The target is a MoaD/ThiS family protein from Methanococcoides, possibly a single domain of it: MSTTIKVKIFPDTPDGQAINVPDGSTYEDLLNVMDINQELVILLNDGKAVPIDDVVIEGTVTILKAISGG

The starting binder was a nanobody of 124 residues: QVQLVESGGGLVQAGGSLKVSCAASGRPISDYHMAWFRQAPGKEREFVSGIFNRDITAYADSVKGRFTISRDNTKNTVSLQMDSLKPEDTAVYYCAAMRPSGFSLFTAREMDYWGQGTQVTVSS

The site combined a target strand running from Gln17 to Pro22 with the helical residues Val33 and Met34 and the neighbouring loop residue Asp35. The nanobody's CDR2 loop lay along the strand, with its Phe52 against target Ile19, Val33 and Met34. CDR3 reached target Ile9, Gln17 and Met34, while His33 of CDR1 hydrogen-bonded to target Asp35. Numbering is sequential along each chain and follows no antibody scheme.

Every structure here was modelled, and every verdict on binding is a prediction from those models, not a measurement. Each variant made one substitution in the best design so far, called the parent.

With threonine 57 to glutamine in CDR2, the binder's hold was predicted to tighten, and this variant became the parent. Gln57 kept the backbone hydrogen bond to target Asn20 but lost threonine's additional bond to it. Among several shifts elsewhere, binder Asp61 gained a salt bridge to target Lys6 and binder Phe103 a backbone bond to target Asp35, so the benefit may have been indirect.

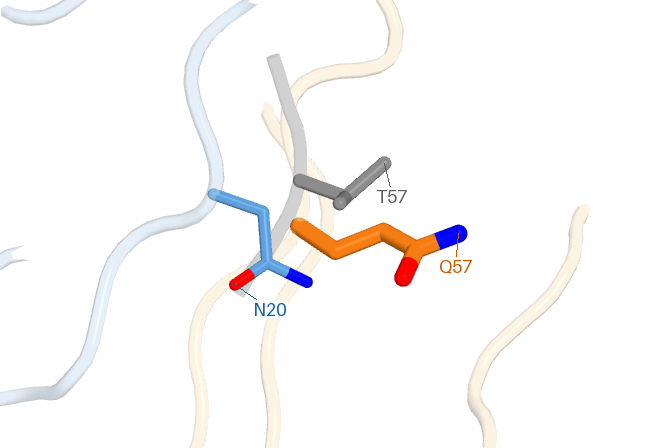
Threonine 57 to glutamine beside target Asn20, with the old side chain gray, the new one orange and the target blue. Throughout, dashed lines are the polar contacts of just the one model drawn; a bond that most other predictions lack is treated as absent in the text.

Engineered into the parent, tyrosine 59 to isoleucine loosened predicted binding and was dropped. Both residues made a backbone hydrogen bond to target Ala18, but CDR3 contacts around target Met34 and Asp35 rearranged. The aromatic ring may have helped set how the binder sat.

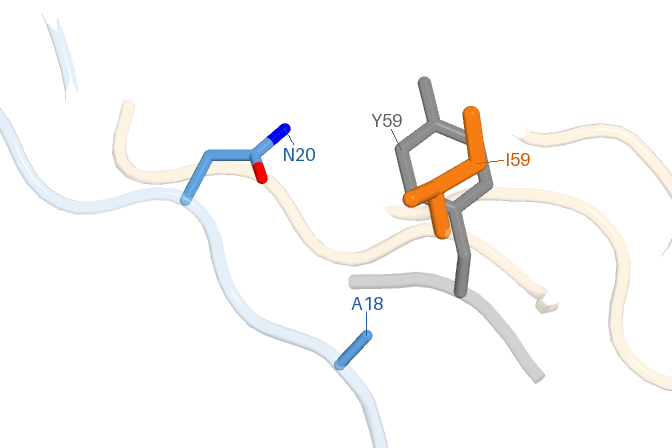
Tyrosine 59 to isoleucine, with target Ala18 and Asn20.

Against the parent, isoleucine 56 to histidine was predicted to lose heavily on binding. Isoleucine had rested against target Pro22 and Val33, whereas the variant could not be placed reliably on the target. A wider, more polar ring probably suited that nonpolar patch poorly.

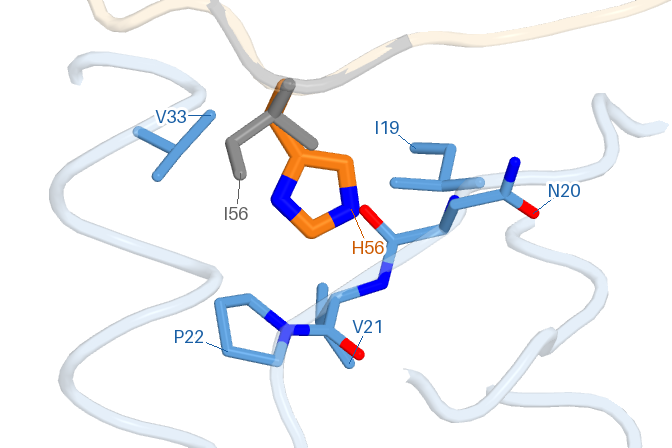
Isoleucine 56 to histidine, overlaid on the parent's pose near target Ile19, Val21, Pro22 and Val33.

Given glycine 102 to serine in CDR3, the model expected essentially unaltered binding, so glycine stayed. Either residue only grazed target Asp35, and the added hydroxyl found no steady partner across the interface.

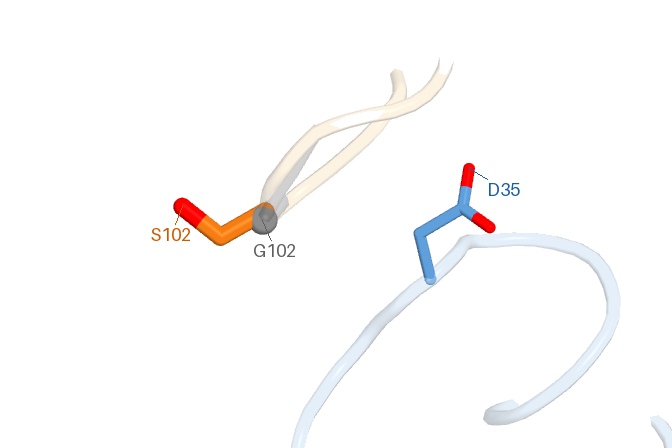
Glycine 102 to serine, next to target Asp35.

With isoleucine 56 to valine in place, the modelled hold tightened, and the substitution was carried forward. Valine, one carbon smaller, gave up target Pro22 but stayed against Val33, while binder Leu105 gained contact with target Gln17. A compact hydrophobic side chain may have let the surrounding interface settle better.

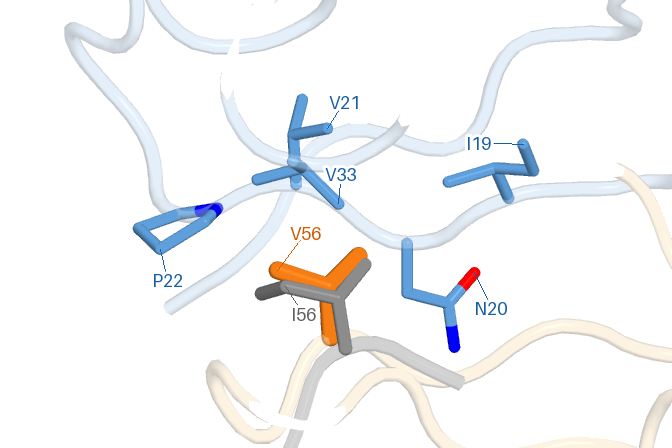
Isoleucine 56 to valine, with target Ile19 through Pro22 and Val33.

Introduced into this new parent, tyrosine 59 to phenylalanine roughly preserved predicted binding and was not adopted. The backbone bond to target Ala18 remained. Taken with the isoleucine result, this suggested that the ring mattered here and its hydroxyl was dispensable.

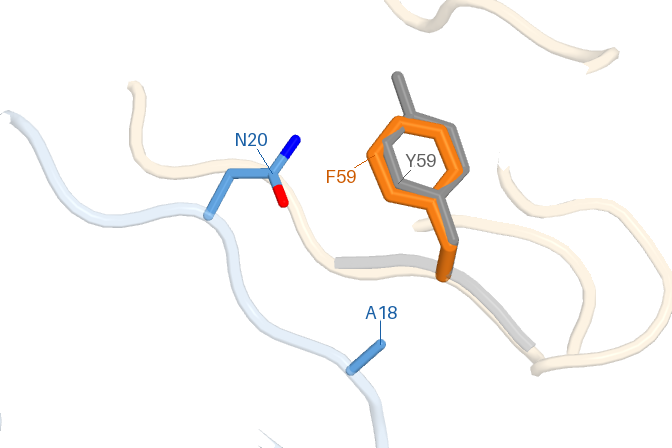
Tyrosine 59 to phenylalanine, beside target Ala18 and Asn20.

Serine 101 to lysine likely tied with the parent on computed binding, and serine was retained. Serine had brushed target Met34 and Asp35, and lysine brushed only Asp35. Although the charges were complementary, no salt bridge formed.

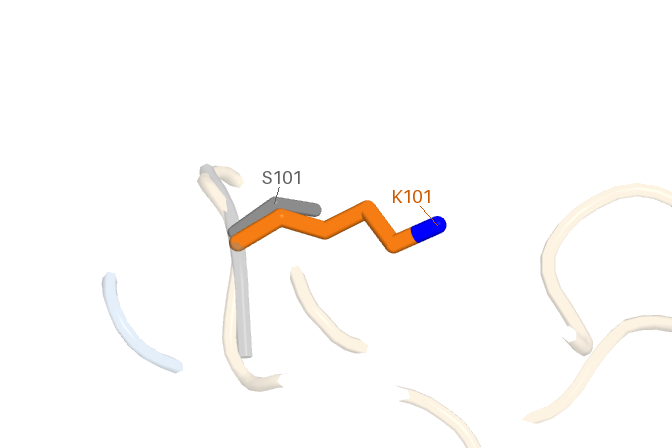
Serine 101 to lysine, with no target residue close enough to be drawn.

Given valine 56 to leucine, the model expected sharply diminished binding. Leucine touched more of the target, adding Ile19 and Val21 to Val33, while binder Ser104 lost its hydrogen bonds to target Met34 and Asp35. Leucine branches farther from the backbone than valine or isoleucine, and that shape may have nudged the binder out of position despite the extra local contact.

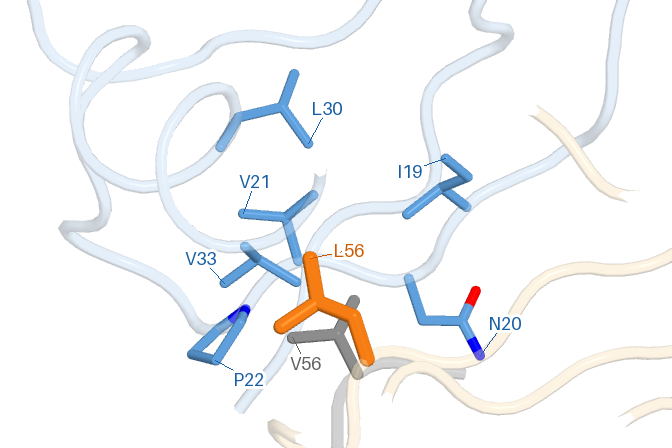
Valine 56 to leucine, among target Ile19, Val21, Pro22, Leu30 and Val33.

When serine 104 to phenylalanine was present, the hold was predicted to loosen. The backbone bond to target Met34 survived, but the packing against Met34 and Asp35 and the hydrogen bond to Asp35 disappeared. The bulky ring made no replacement contacts, suggesting that it had no useful place to sit.

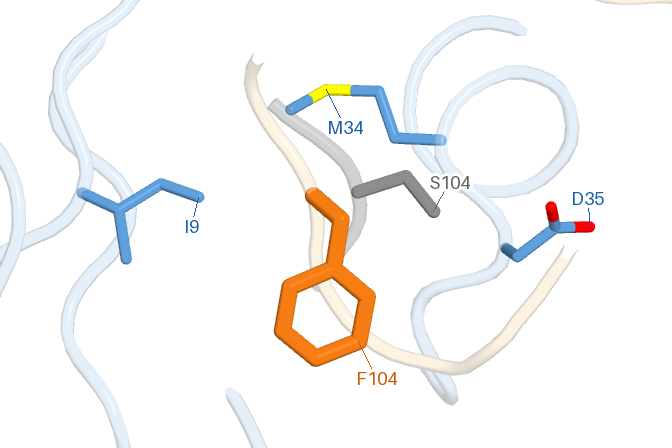
Serine 104 to phenylalanine, with target Ile9, Met34 and Asp35.

Built into the parent, phenylalanine 52 to aspartate greatly weakened predicted binding. The ring had covered target Ile19, Val33 and Met34, bridging strand and helix, and without it the model found no dependable arrangement. Burying a short, charged side chain against those greasy residues would probably cost hydration and return little packing.

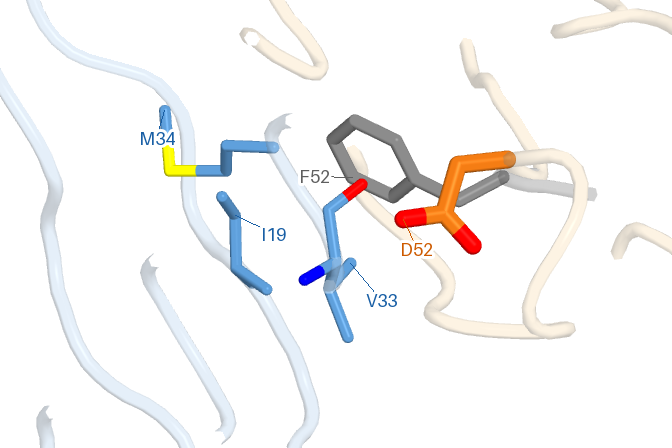
Phenylalanine 52 to aspartate, overlaid on the parent's pose with target Ile19, Val33 and Met34.

Compared with the parent, alanine 58 to glutamate came out far behind on computed binding. Alanine had lightly touched target Gln17, Ala18 and Ile19, and the variant's position on the target was uncertain. So close to the strand, there was plausibly no room for a long, charged side chain.

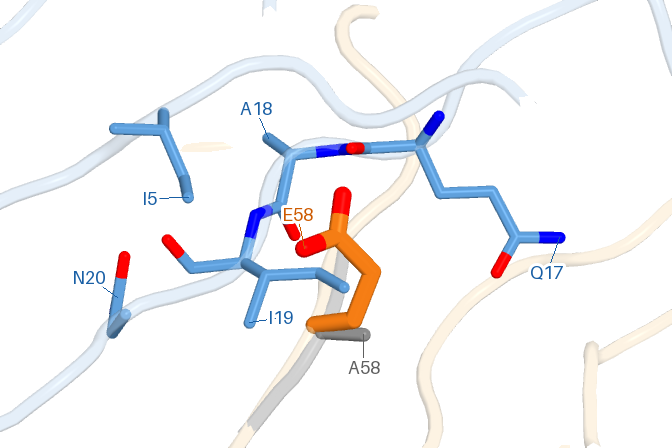
Alanine 58 to glutamate, overlaid on the parent's pose near target Ile5 and Gln17 through Asn20.

For leucine 105 to asparagine, the model expected little change in binding, and leucine stayed. Its contacts with target Ile9, Thr13, Gln17 and Met34 gave way to contact with Asp12. Binder Phe52 also lost target Ile19, and binder Glu110 came near the like-charged target Asp12. These changes looked unfavourable, so the contacts did not explain the tie.

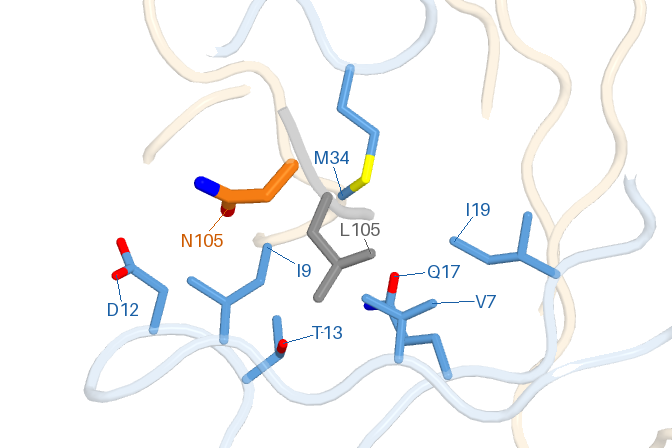
Leucine 105 to asparagine, among target Ile9, Asp12, Thr13, Gln17 and Met34.

With serine 101 to threonine, the predicted hold stayed about the same, and the parent stood. Threonine only skimmed target Asp35, as lysine had, which fitted a position on the fringe of the interface.

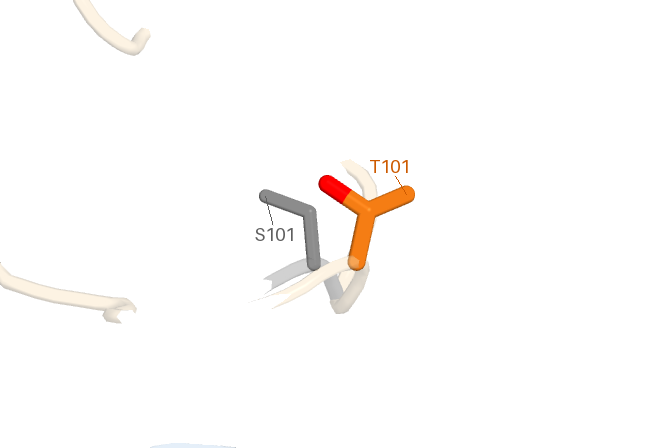
Serine 101 to threonine, with no target residue near enough to appear.

Engineered into the parent, arginine 54 to leucine left modelled binding much as it was and was not kept. Both side chains leaned on target Val33. Arginine's hydrocarbon stem can pack much as leucine does, so its charge probably contributed little.

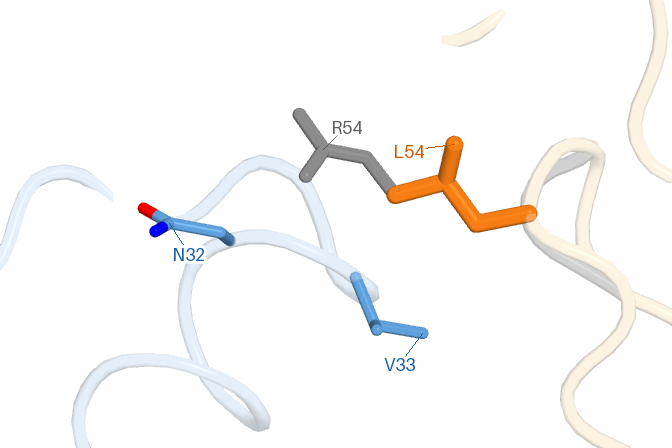
Arginine 54 to leucine, beside target Asn32 and Val33.

Against the parent, histidine 33 to lysine in CDR1 was predicted to lose by a wide margin. Lysine replaced histidine's hydrogen bond to target Asp35 with a salt bridge and also bonded to the backbone of target Met34. Meanwhile, binder Ser104 lost its bonds to those same residues. The long lysine may have intruded on CDR3, or paid more to shed water than the salt bridge returned.

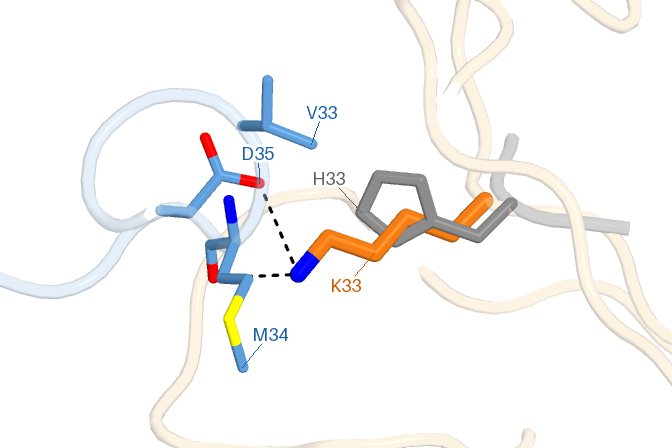
Histidine 33 to lysine, with target Val33, Met34 and Asp35.

Given arginine 109 to threonine, expected binding was about unaltered, and arginine remained. Neither residue made lasting contact with the target from this CDR3 position.

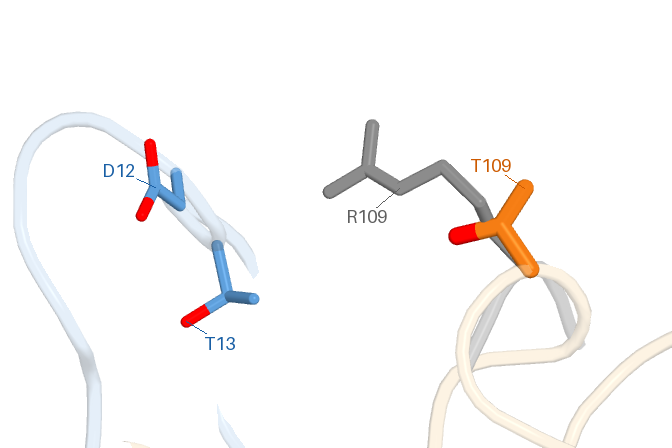
Arginine 109 to threonine, with target Asp12 and Thr13.

With serine 104 to glycine, the hold was predicted to tighten, and the substitution was kept. Glycine gave up serine's hydrogen bonds and only grazed target Ile9, Met34 and Ile36, and binder Phe103 lost contact with target Val41. In exchange, binder Gln57 gained a hydrogen bond to target Asn20, and binder Leu105 reached target Val7. A smaller, more flexible residue may have let the loop settle, consistent with phenylalanine's poorer showing. Losing Ser104's bonds was therefore unlikely to be the whole reason that Leu56 and Lys33 fared badly in the binder.

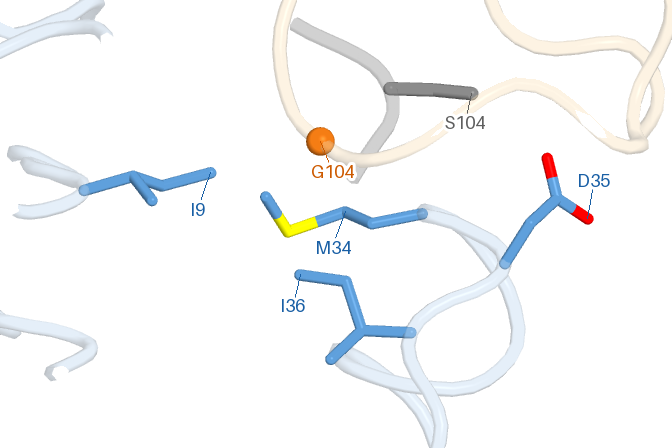
Serine 104 to glycine, with target Ile9, Met34, Asp35 and Ile36.

The best design carried threonine 57 to glutamine, isoleucine 56 to valine and serine 104 to glycine. Its interface was modelled with confidence, and its predicted binding was far better than that of the starting nanobody.

Its sequence was: QVQLVESGGGLVQAGGSLKVSCAASGRPISDYHMAWFRQAPGKEREFVSGIFNRDVQAYADSVKGRFTISRDNTKNTVSLQMDSLKPEDTAVYYCAAMRPSGFGLFTAREMDYWGQGTQVTVSS

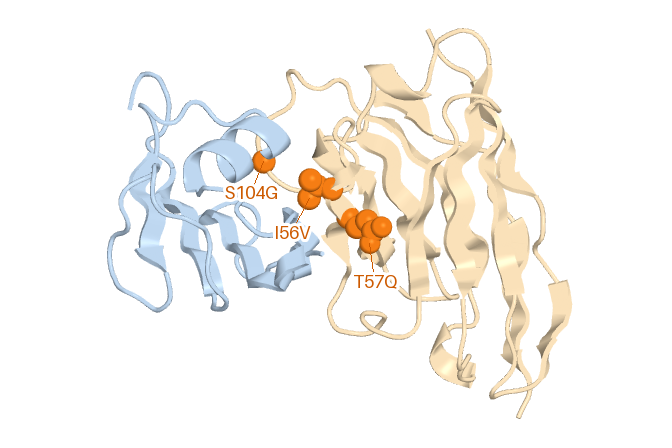
The final complex, with the target pale blue, the binder pale orange and the side chains that differ from the start as orange spheres.

For this target, the predictions favoured a binder that paired with the exposed strand and covered the hydrophobic patch beside it. Binder Gln57 and Tyr59 supplied backbone bonds to target Asn20 and Ala18, with glutamine preferred to threonine at 57 and either tested aromatic residue serving at 59. Over the patch, the preferred binder residues were a nonpolar ring at 52 and a small, beta-branched valine at 56. Around these, binder His33 bonded to target Asp35, and binder Asp61 paired with target Lys6, though that salt bridge was never tested directly.

In CDR3, the predictions favoured glycine at 104. Binder Leu105 made broad contact yet could be exchanged for asparagine, and the substitutions tried at 101, 102 and 109, like that at 54 in CDR2, made little difference. The changes to avoid in the binder were acidic residues at 52 or 58, lysine at 33, leucine or histidine at 56, isoleucine at 59 and a bulky ring at 104. Overall, the models rewarded compact side chains close to the target, and an extra contact or salt bridge was no guarantee of better predicted binding.